# Side-chain choices in a minibinder against a thioesterase

The target is a thioesterase from Pseudomonadota: MSLYPFKKYSATVPTQWVDFNGHMNTKYYGLVIYDAHIDFTEHLDLGERYRYANNCSKALVESHCIFERELCEGDEIEVVSWLLYVDEKRIHTFHEIYCTNKGYRAAAGEHLDLHIDLATRRVSPFPSEVLERLKVIEQQFCQLPKPVKVGSTIKIPSIT

The starting design is a 64-residue minibinder: MEIYNVVTTWIDPDGIWHLHTRYAFDDDADEIEAAVAGIDDDDVVVEVYDEDGNLLETKYYKLH

Predicted complex (target, then binder):
């Protein structure tokens, strides 16, 4: 059955991430989301192996972060990742930071990437078999309840 | 003047902070207008930066 939404990243908030008020600095929310985005990119088989085999990659062109609740030293966090949309050249993902020990979502990050041919450094279509595979994954996510505040700022062409 | 990214921040009616970044890539459109499209909140700040990180422009929006 479906193993989505995707979960891999987890951490305990270390002392180094908190400010003098004992709250996690907003830059570390970004770092957590970035690391989880890399984990999900690898899960989608669009990571380093894909780059090397196809001489293609993806480039971030738009991001949207929301900061909902503070995190403190010792809080247990987990990131939940979503594939929201994919087409011939676009991939749109969403990452949620949950505080698992306190039971709330602390932050979320939405990313829009474009598929790039590394030889020309231009936007290029996904190979057809890759896009077909990604569309199957997208469809599985479409059957799940969407997270709060998805799509509020970054436009997705097929969503009206 | 060459725009590298446009950073938009605001607080929504639920008191939640938003940070939006749009990078100049394959896009020659009005980045400032695009940055505020669909935002339905007061106190929106839009900051435009060049590739060296210099602040080129700051705009403030209030929607009432």
């Amino acid at each position: 059955m479906s193993l989505y939404p995707f979960k891999k990243y987890s951490a305990t908030v270390p002392t180094q991430w908190v400010d003098f008020n004992g709250h996690m600095n907003t830059k570390y929310y970004g770092l957590v989301i970035y690391d989880a985005h890399i984990d999900f990119t690898e899960h989608l088989d669009l990571g380093e192996r894909y780059r090397y085999a196809n001489n293609c990659s993806k480039a971030l062109v738009e991001s949207h972060c929301i900061f909902e609740r503070e995190l403190c030293e010792g809080d247990e966090i987990e990131v939940v990742s979503w594939l929201l949309y994919v087409d011939e050249k676009r991939i749109h993902t969403f990452h949620e930071i949950y505080c698992t020990n306190k039971g709330y979502r602390a932050a979320a990050g939405e990313h829009l990437d474009l598929h790039i041919d590394l030889a020309t450094r231009r936007v290029s279509p996904f190979p057809s078999e890759v896009l077909e595979r990604l569309k199957v994954i997208e469809q599985q996510f479409c059957q799940l309840p969407k997270p709060v505040k998805v799509g509020s700022t970054i436009k997705i062409p097929s969503i009206t | 003047m060459e725009i590298y990214n446009v950073v938009t921040t605001w607080i929504d009616p639920d008191g939640i902070w938003h940070l939006h970044t749009r990078y100049a890539f394959d896009d020659d459109a009005d980045e400032i207008e695009a940055a505020v499209a669909g935002i339905d909140d007061d106190d929106v700040v839009v900051e435009v930066y060049d590739e060296d990180g210099n602040l080129l422009e700051t705009k403030y929006y209030k929607l009432h």

The site centres on a target strand running from Leu60 to Glu68. The binder's second strand lies alongside it, with Trp17, Leu19, Thr21 and Tyr23 forming backbone hydrogen bonds to target Phe67, Cys65, Ser63 and Val61, respectively. Lys149 and Thr153, in a target loop, extend the site.

All structures and effects on binding described here are computed predictions, not measurements, and may be mistaken. Each variant is made from and compared with the reference, meaning the best design so far.

## The charged contact with the target loop

Binder Asp12, in the first strand, forms a salt bridge with target Lys149. What does D12Y do?

Result: The substitution is expected to hurt, so Asp12 stays. The variant cannot be placed reliably on the target, leaving its contacts unknown. Losing the negative charge opposite the lysine is a plausible cause.

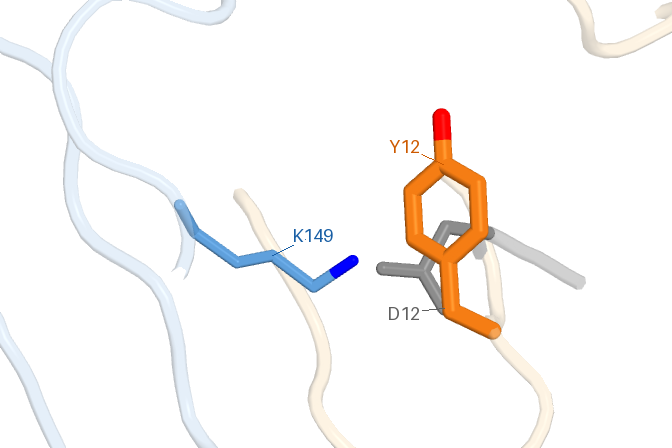
D12Y near target Lys149, with the variant laid onto the earlier design's pose, the old side chain in gray, the new one in orange and the target residue in blue. Only one of the repeated predictions is pictured each time, with dashes for its possible hydrogen bonds; the text follows the consensus of the predictions, so the two can differ.

D12L replaces the same salt-bridging aspartate with leucine. How does this compare with the reference?

Result: Leucine is also expected to hurt and is dropped. Again, no dependable binding arrangement emerges. Neither an aromatic nor an aliphatic replacement matches aspartate, which suggests that its charge matters in this design.

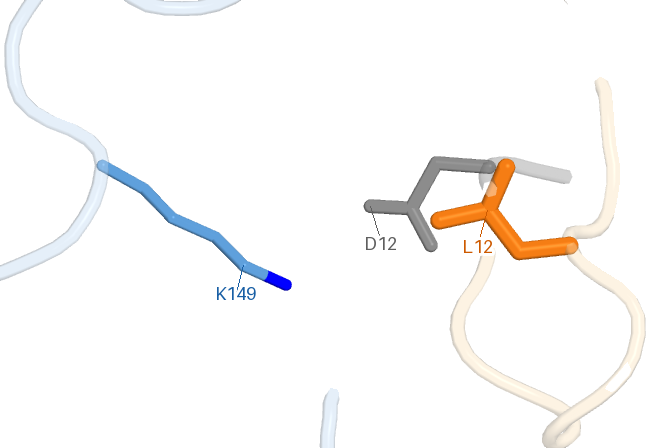
D12L shown with target Lys149.

## The ends of the paired strand

Binder Trp17 shares a backbone hydrogen bond with target Phe67 and rests against that residue. What follows from W17K?

Result: Lysine is expected to help, and this variant becomes the reference. Lys17 keeps both the hydrogen bond and the packing. Its long hydrocarbon stem can lie against a ring while its charged tip stays in water, but the unchanged contacts do not explain the gain.

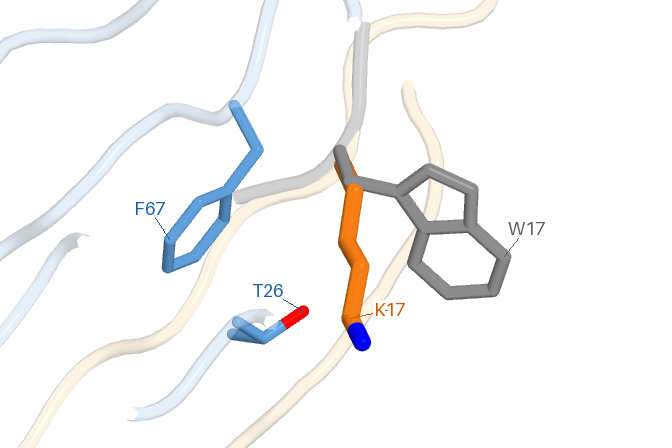
W17K shown with target Thr26 and Phe67.

At the strand's other end, binder Tyr23 lies against target Leu60 and Val61 and bonds to the Val61 backbone. How does Y23L fare?

Result: The change is expected to help and is carried forward. Leu23 retains the backbone bond and the packing with Val61, although the Leu60 contact goes. A smaller aliphatic side chain may fit this nonpolar spot more comfortably.

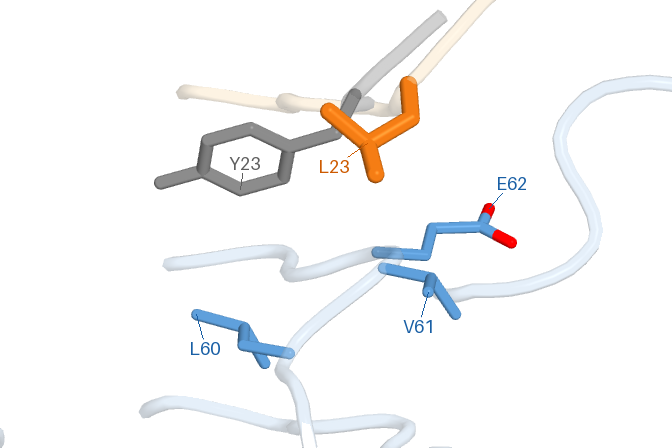
Y23L beside target Leu60, Val61 and Glu62.

## The middle of the sheet

In the current reference, Trp10 on the binder's first strand leans against target His64. What is the effect of W10T?

Result: This one is expected to hurt, and the reference keeps Trp10. Thr10 makes no lasting contact with the target, probably because it is too short to reach the histidine.

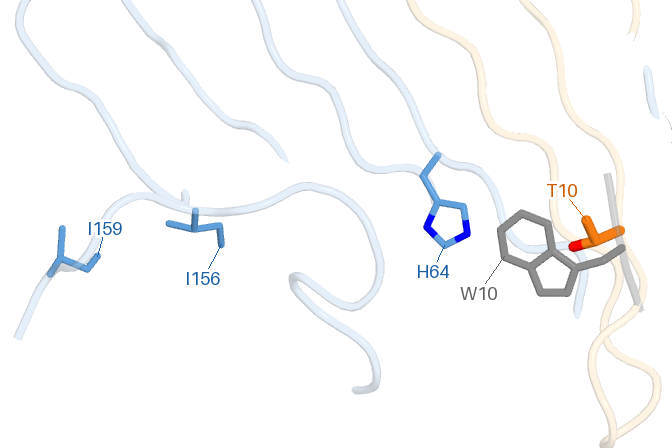
W10T shown with target His64, Ile156 and Ile159.

Binder Thr21 meets target Ser63 through a backbone hydrogen bond. What happens with T21K?

Result: Little change is expected, so Thr21 remains. Lys21 makes the same bond. Because the link uses main-chain atoms, it can presumably be supplied by either residue.

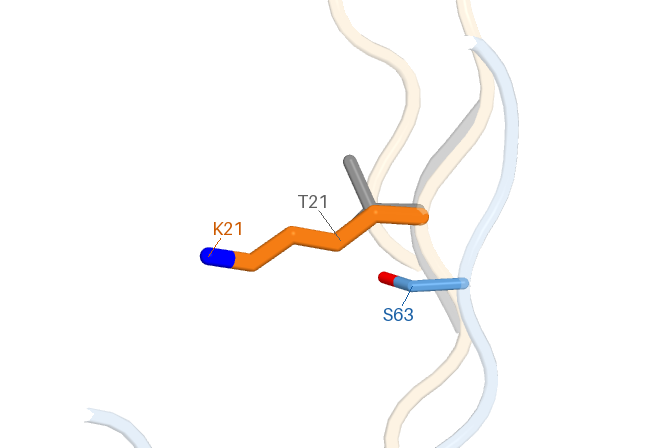
T21K opposite target Ser63.

Binder Arg22, salt-bridged to target Glu62 at the start, simply rests against it in the current reference. What does R22P do?

Result: Proline is expected to hurt badly and is rejected. The variant has no trustworthy placement on the target. Proline lacks an amide hydrogen and restricts backbone geometry, so it probably distorts the strand between binder Thr21 and Leu23, both of which bond to the target. Loss of the arginine contact may also contribute.

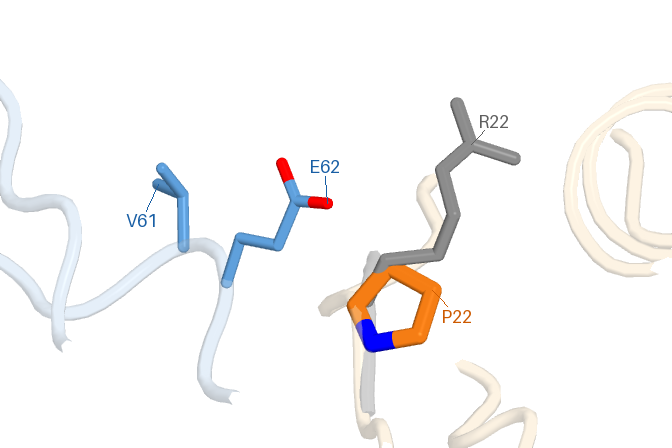
R22P beside target Val61 and Glu62.

## The margins of the interface

Binder Phe25 sits in a loop. It touches target Val61, Ile116 and Val123 in the starting design but has no persistent contact in the current reference. How does F25T compare?

Result: Threonine is expected to help, and it joins the reference. Thr25 has no persistent contact either, so the interface offers no direct explanation. One possibility is that a small polar residue suits this loop better than an unengaged aromatic ring.

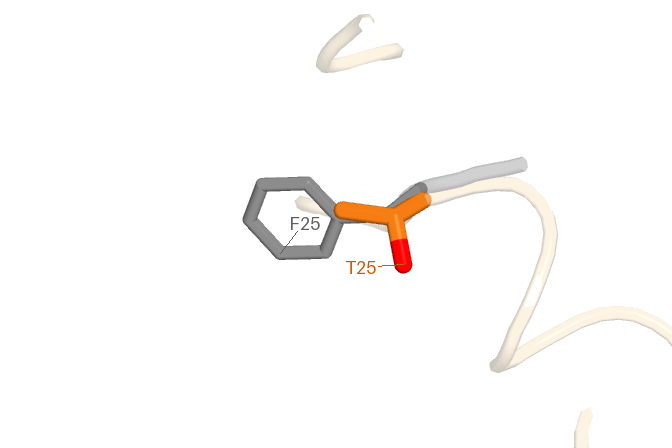
F25T, with no target residue near enough to be drawn.

Binder Lys17 lies against target Phe67 and bonds to its backbone. What comes of K17F?

Result: Predicted binding stays about level, and Lys17 is retained. Phe17 makes the same contacts. Since phenylalanine matches lysine while tryptophan trails it, the earlier gain may owe more to removing the bulky tryptophan than to adding a charge.

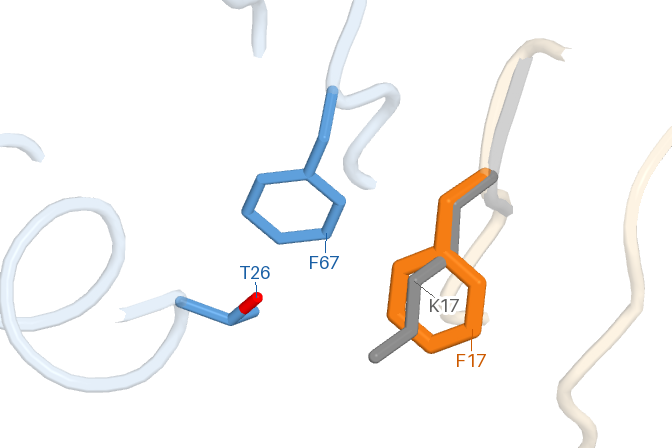
K17F shown with target Thr26 and Phe67.

The binder's own His64, at its C-terminus, has no regular partner on the target. Does H64R alter the outlook?

Result: It is expected to make little difference and is not adopted. Arg64 likewise finds no regular partner, consistent with a chain end lying outside the interface.

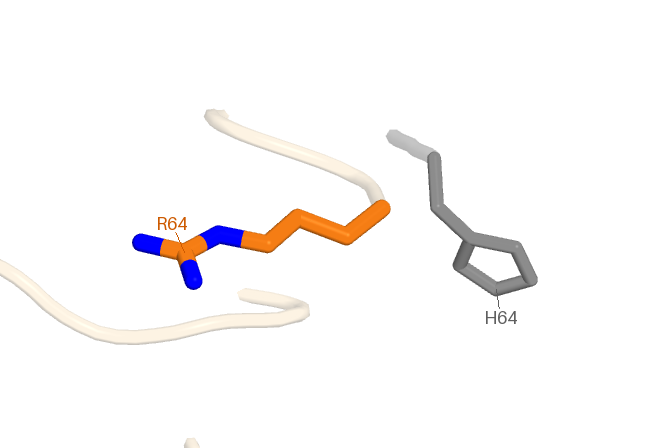
H64R, with the old binder laid onto the new pose and no target residue close enough to draw.

## The patch around target Glu62, His64 and Thr153

Binder His20 hydrogen-bonds to target Glu62 and nestles against both Glu62 and His64. What does H20Y do?

Result: Tyrosine is expected to hurt, so His20 stays. Tyr20 preserves those interactions and also reaches target Thr153, while binder His18 gains packing against target His64. These contacts do not account for the setback. The longer side chain may fit with some strain, and a design that touches more of the target is not necessarily better.

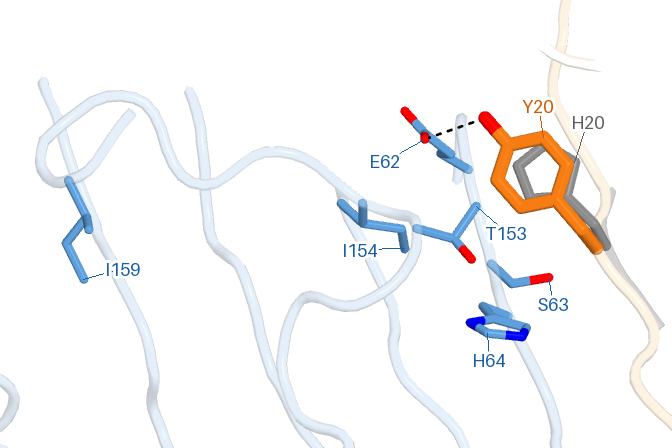
H20Y among target Glu62, Ser63, His64, Thr153, Ile154 and Ile159.

Ala35, in the binder's first helix, makes no sustained contact with the target. What is the effect of A35F?

Result: The larger residue is expected to help, giving a new reference. Phe35 settles against target Thr153. Meanwhile, binder His18 gains packing with target His64 and binder Trp10 loses it. The ring probably spans a gap that alanine cannot, though the shift around the histidine may also play a part.

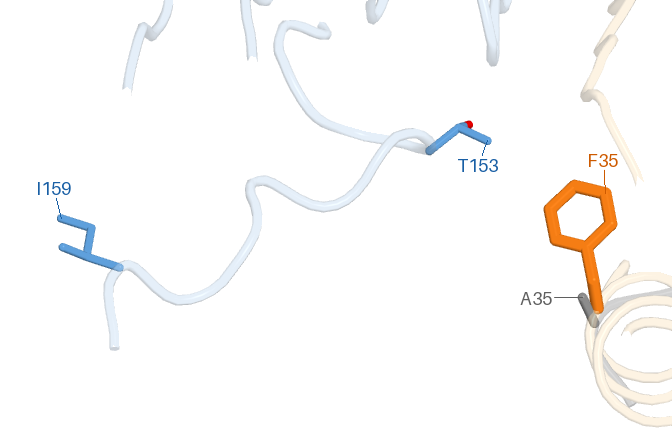
A35F shown with target Thr153 and Ile159.

## The binder's loops, paired strand and helix

Met1, at the binder's N-terminus, has no stable target contact. What follows from M1S?

Result: No appreciable effect is expected, and Met1 is kept. Ser1 is equally unengaged, which suggests that this terminus also has little bearing on the interface.

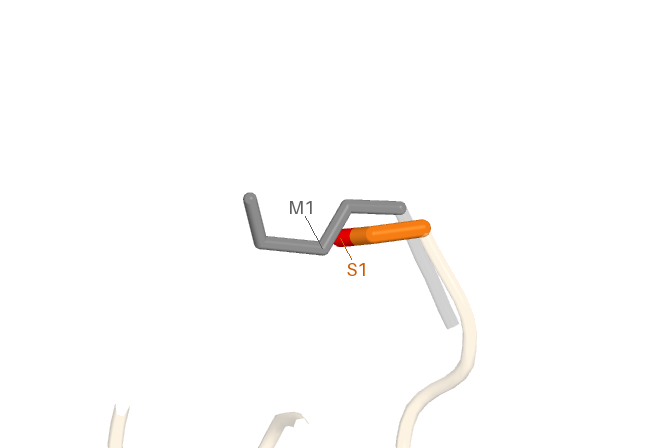
M1S, with no target residue within drawing distance.

Binder Leu19 forms a backbone hydrogen bond with target Cys65 and touches target Phe67. How does L19N fare?

Result: The substitution is expected to be roughly neutral, leaving Leu19 in place. Asn19 maintains both interactions, and binder Trp10 regains contact with target His64. Backbone pairing seems to matter more here than a hydrophobic side chain.

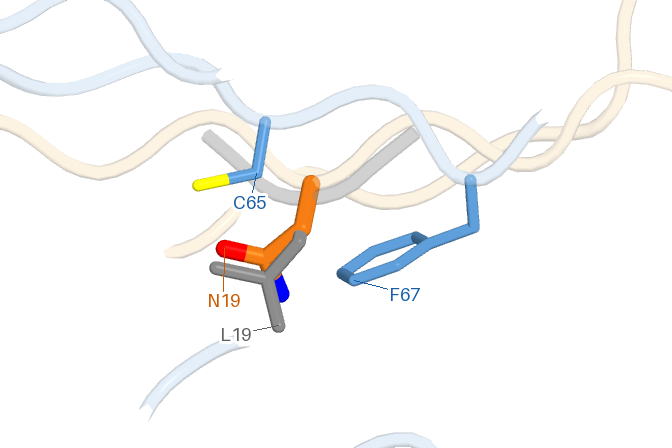
L19N beside target Cys65 and Phe67.

Asp41 lies in a binder loop and does not consistently touch the target. What happens with D41A?

Result: Alanine is expected to help and enters the reference. Ala41 has no consistent contact either, so the cause is unclear. An effect on the loop's shape or the binder's overall charge is possible.

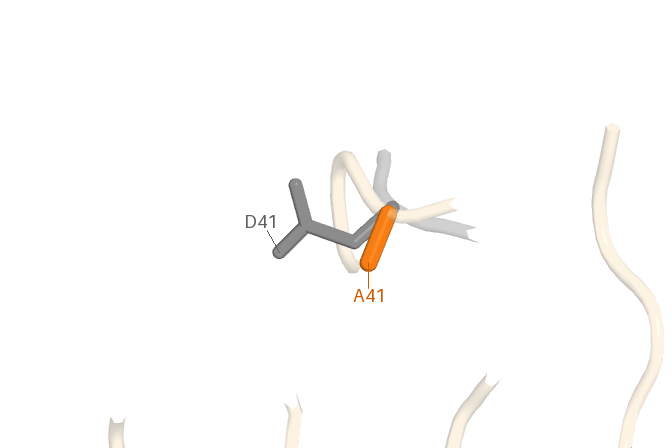
D41A, with no target residue close enough to appear.

Binder Phe35 rests against target Thr153. What does F35Y, which adds a hydroxyl to the ring, do?

Result: It is expected neither to help nor to hurt noticeably, and Phe35 stays. Tyr35 gives up the Thr153 contact and only grazes target His64, while binder His18 loses its packing there. Both rings perform similarly, so the advantage over alanine may come from aromatic bulk more than from a particular contact.

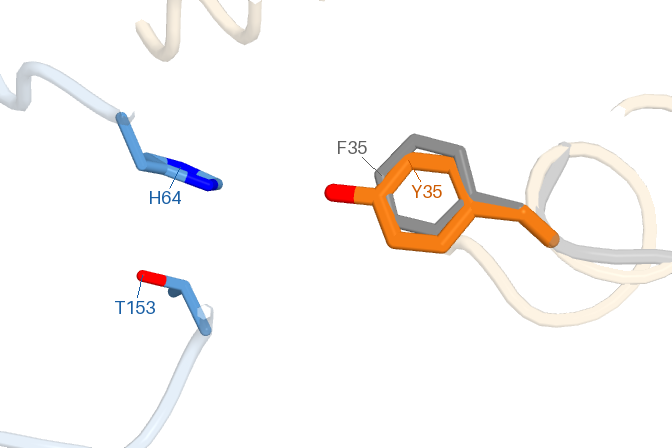
F35Y shown with target His64 and Thr153.

## The whole interface

The best design carries W17K/Y23L/F25T/A35F/D41A and is predicted to be far better than the start: MEIYNVVTTWIDPDGIKHLHTRLATDDDADEIEAFVAGIDADDVVVEVYDEDGNLLETKYYKLH

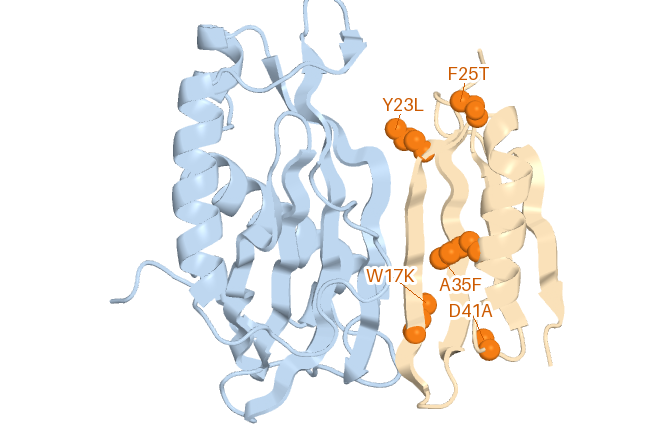
The final complex, with the target in pale blue, the binder in pale orange and the side chains that differ from the start as orange spheres.

The predictions favor an unbroken binder strand paired with the target's. Binder Lys17, Leu19, Thr21 and Leu23 supply the backbone hydrogen bonds, and their side chains allow some freedom. Position 19 accepts leucine or asparagine, and position 21 threonine or lysine. At the ends, lysine or phenylalanine is preferred to tryptophan at 17, and leucine to tyrosine at 23.

On the strand's other face, binder Ile16 lies against target Ile66 and Glu68, and binder Arg22 against target Glu62. Binder His18 and His20 hydrogen-bond to target His64 and Glu62, respectively, with histidine preferred to tyrosine at 20. Beyond the strand, the predictions favor an aromatic residue at helix position 35, where phenylalanine reaches target Thr153, and, for less clear reasons, threonine at 25 and alanine at 41.

Above all, the predictions argue against proline at position 22 in the paired strand. They also disfavor tyrosine or leucine in place of binder Asp12 and threonine in place of binder Trp10, although those comparisons come from earlier references and neither residue holds a steady contact in the final model.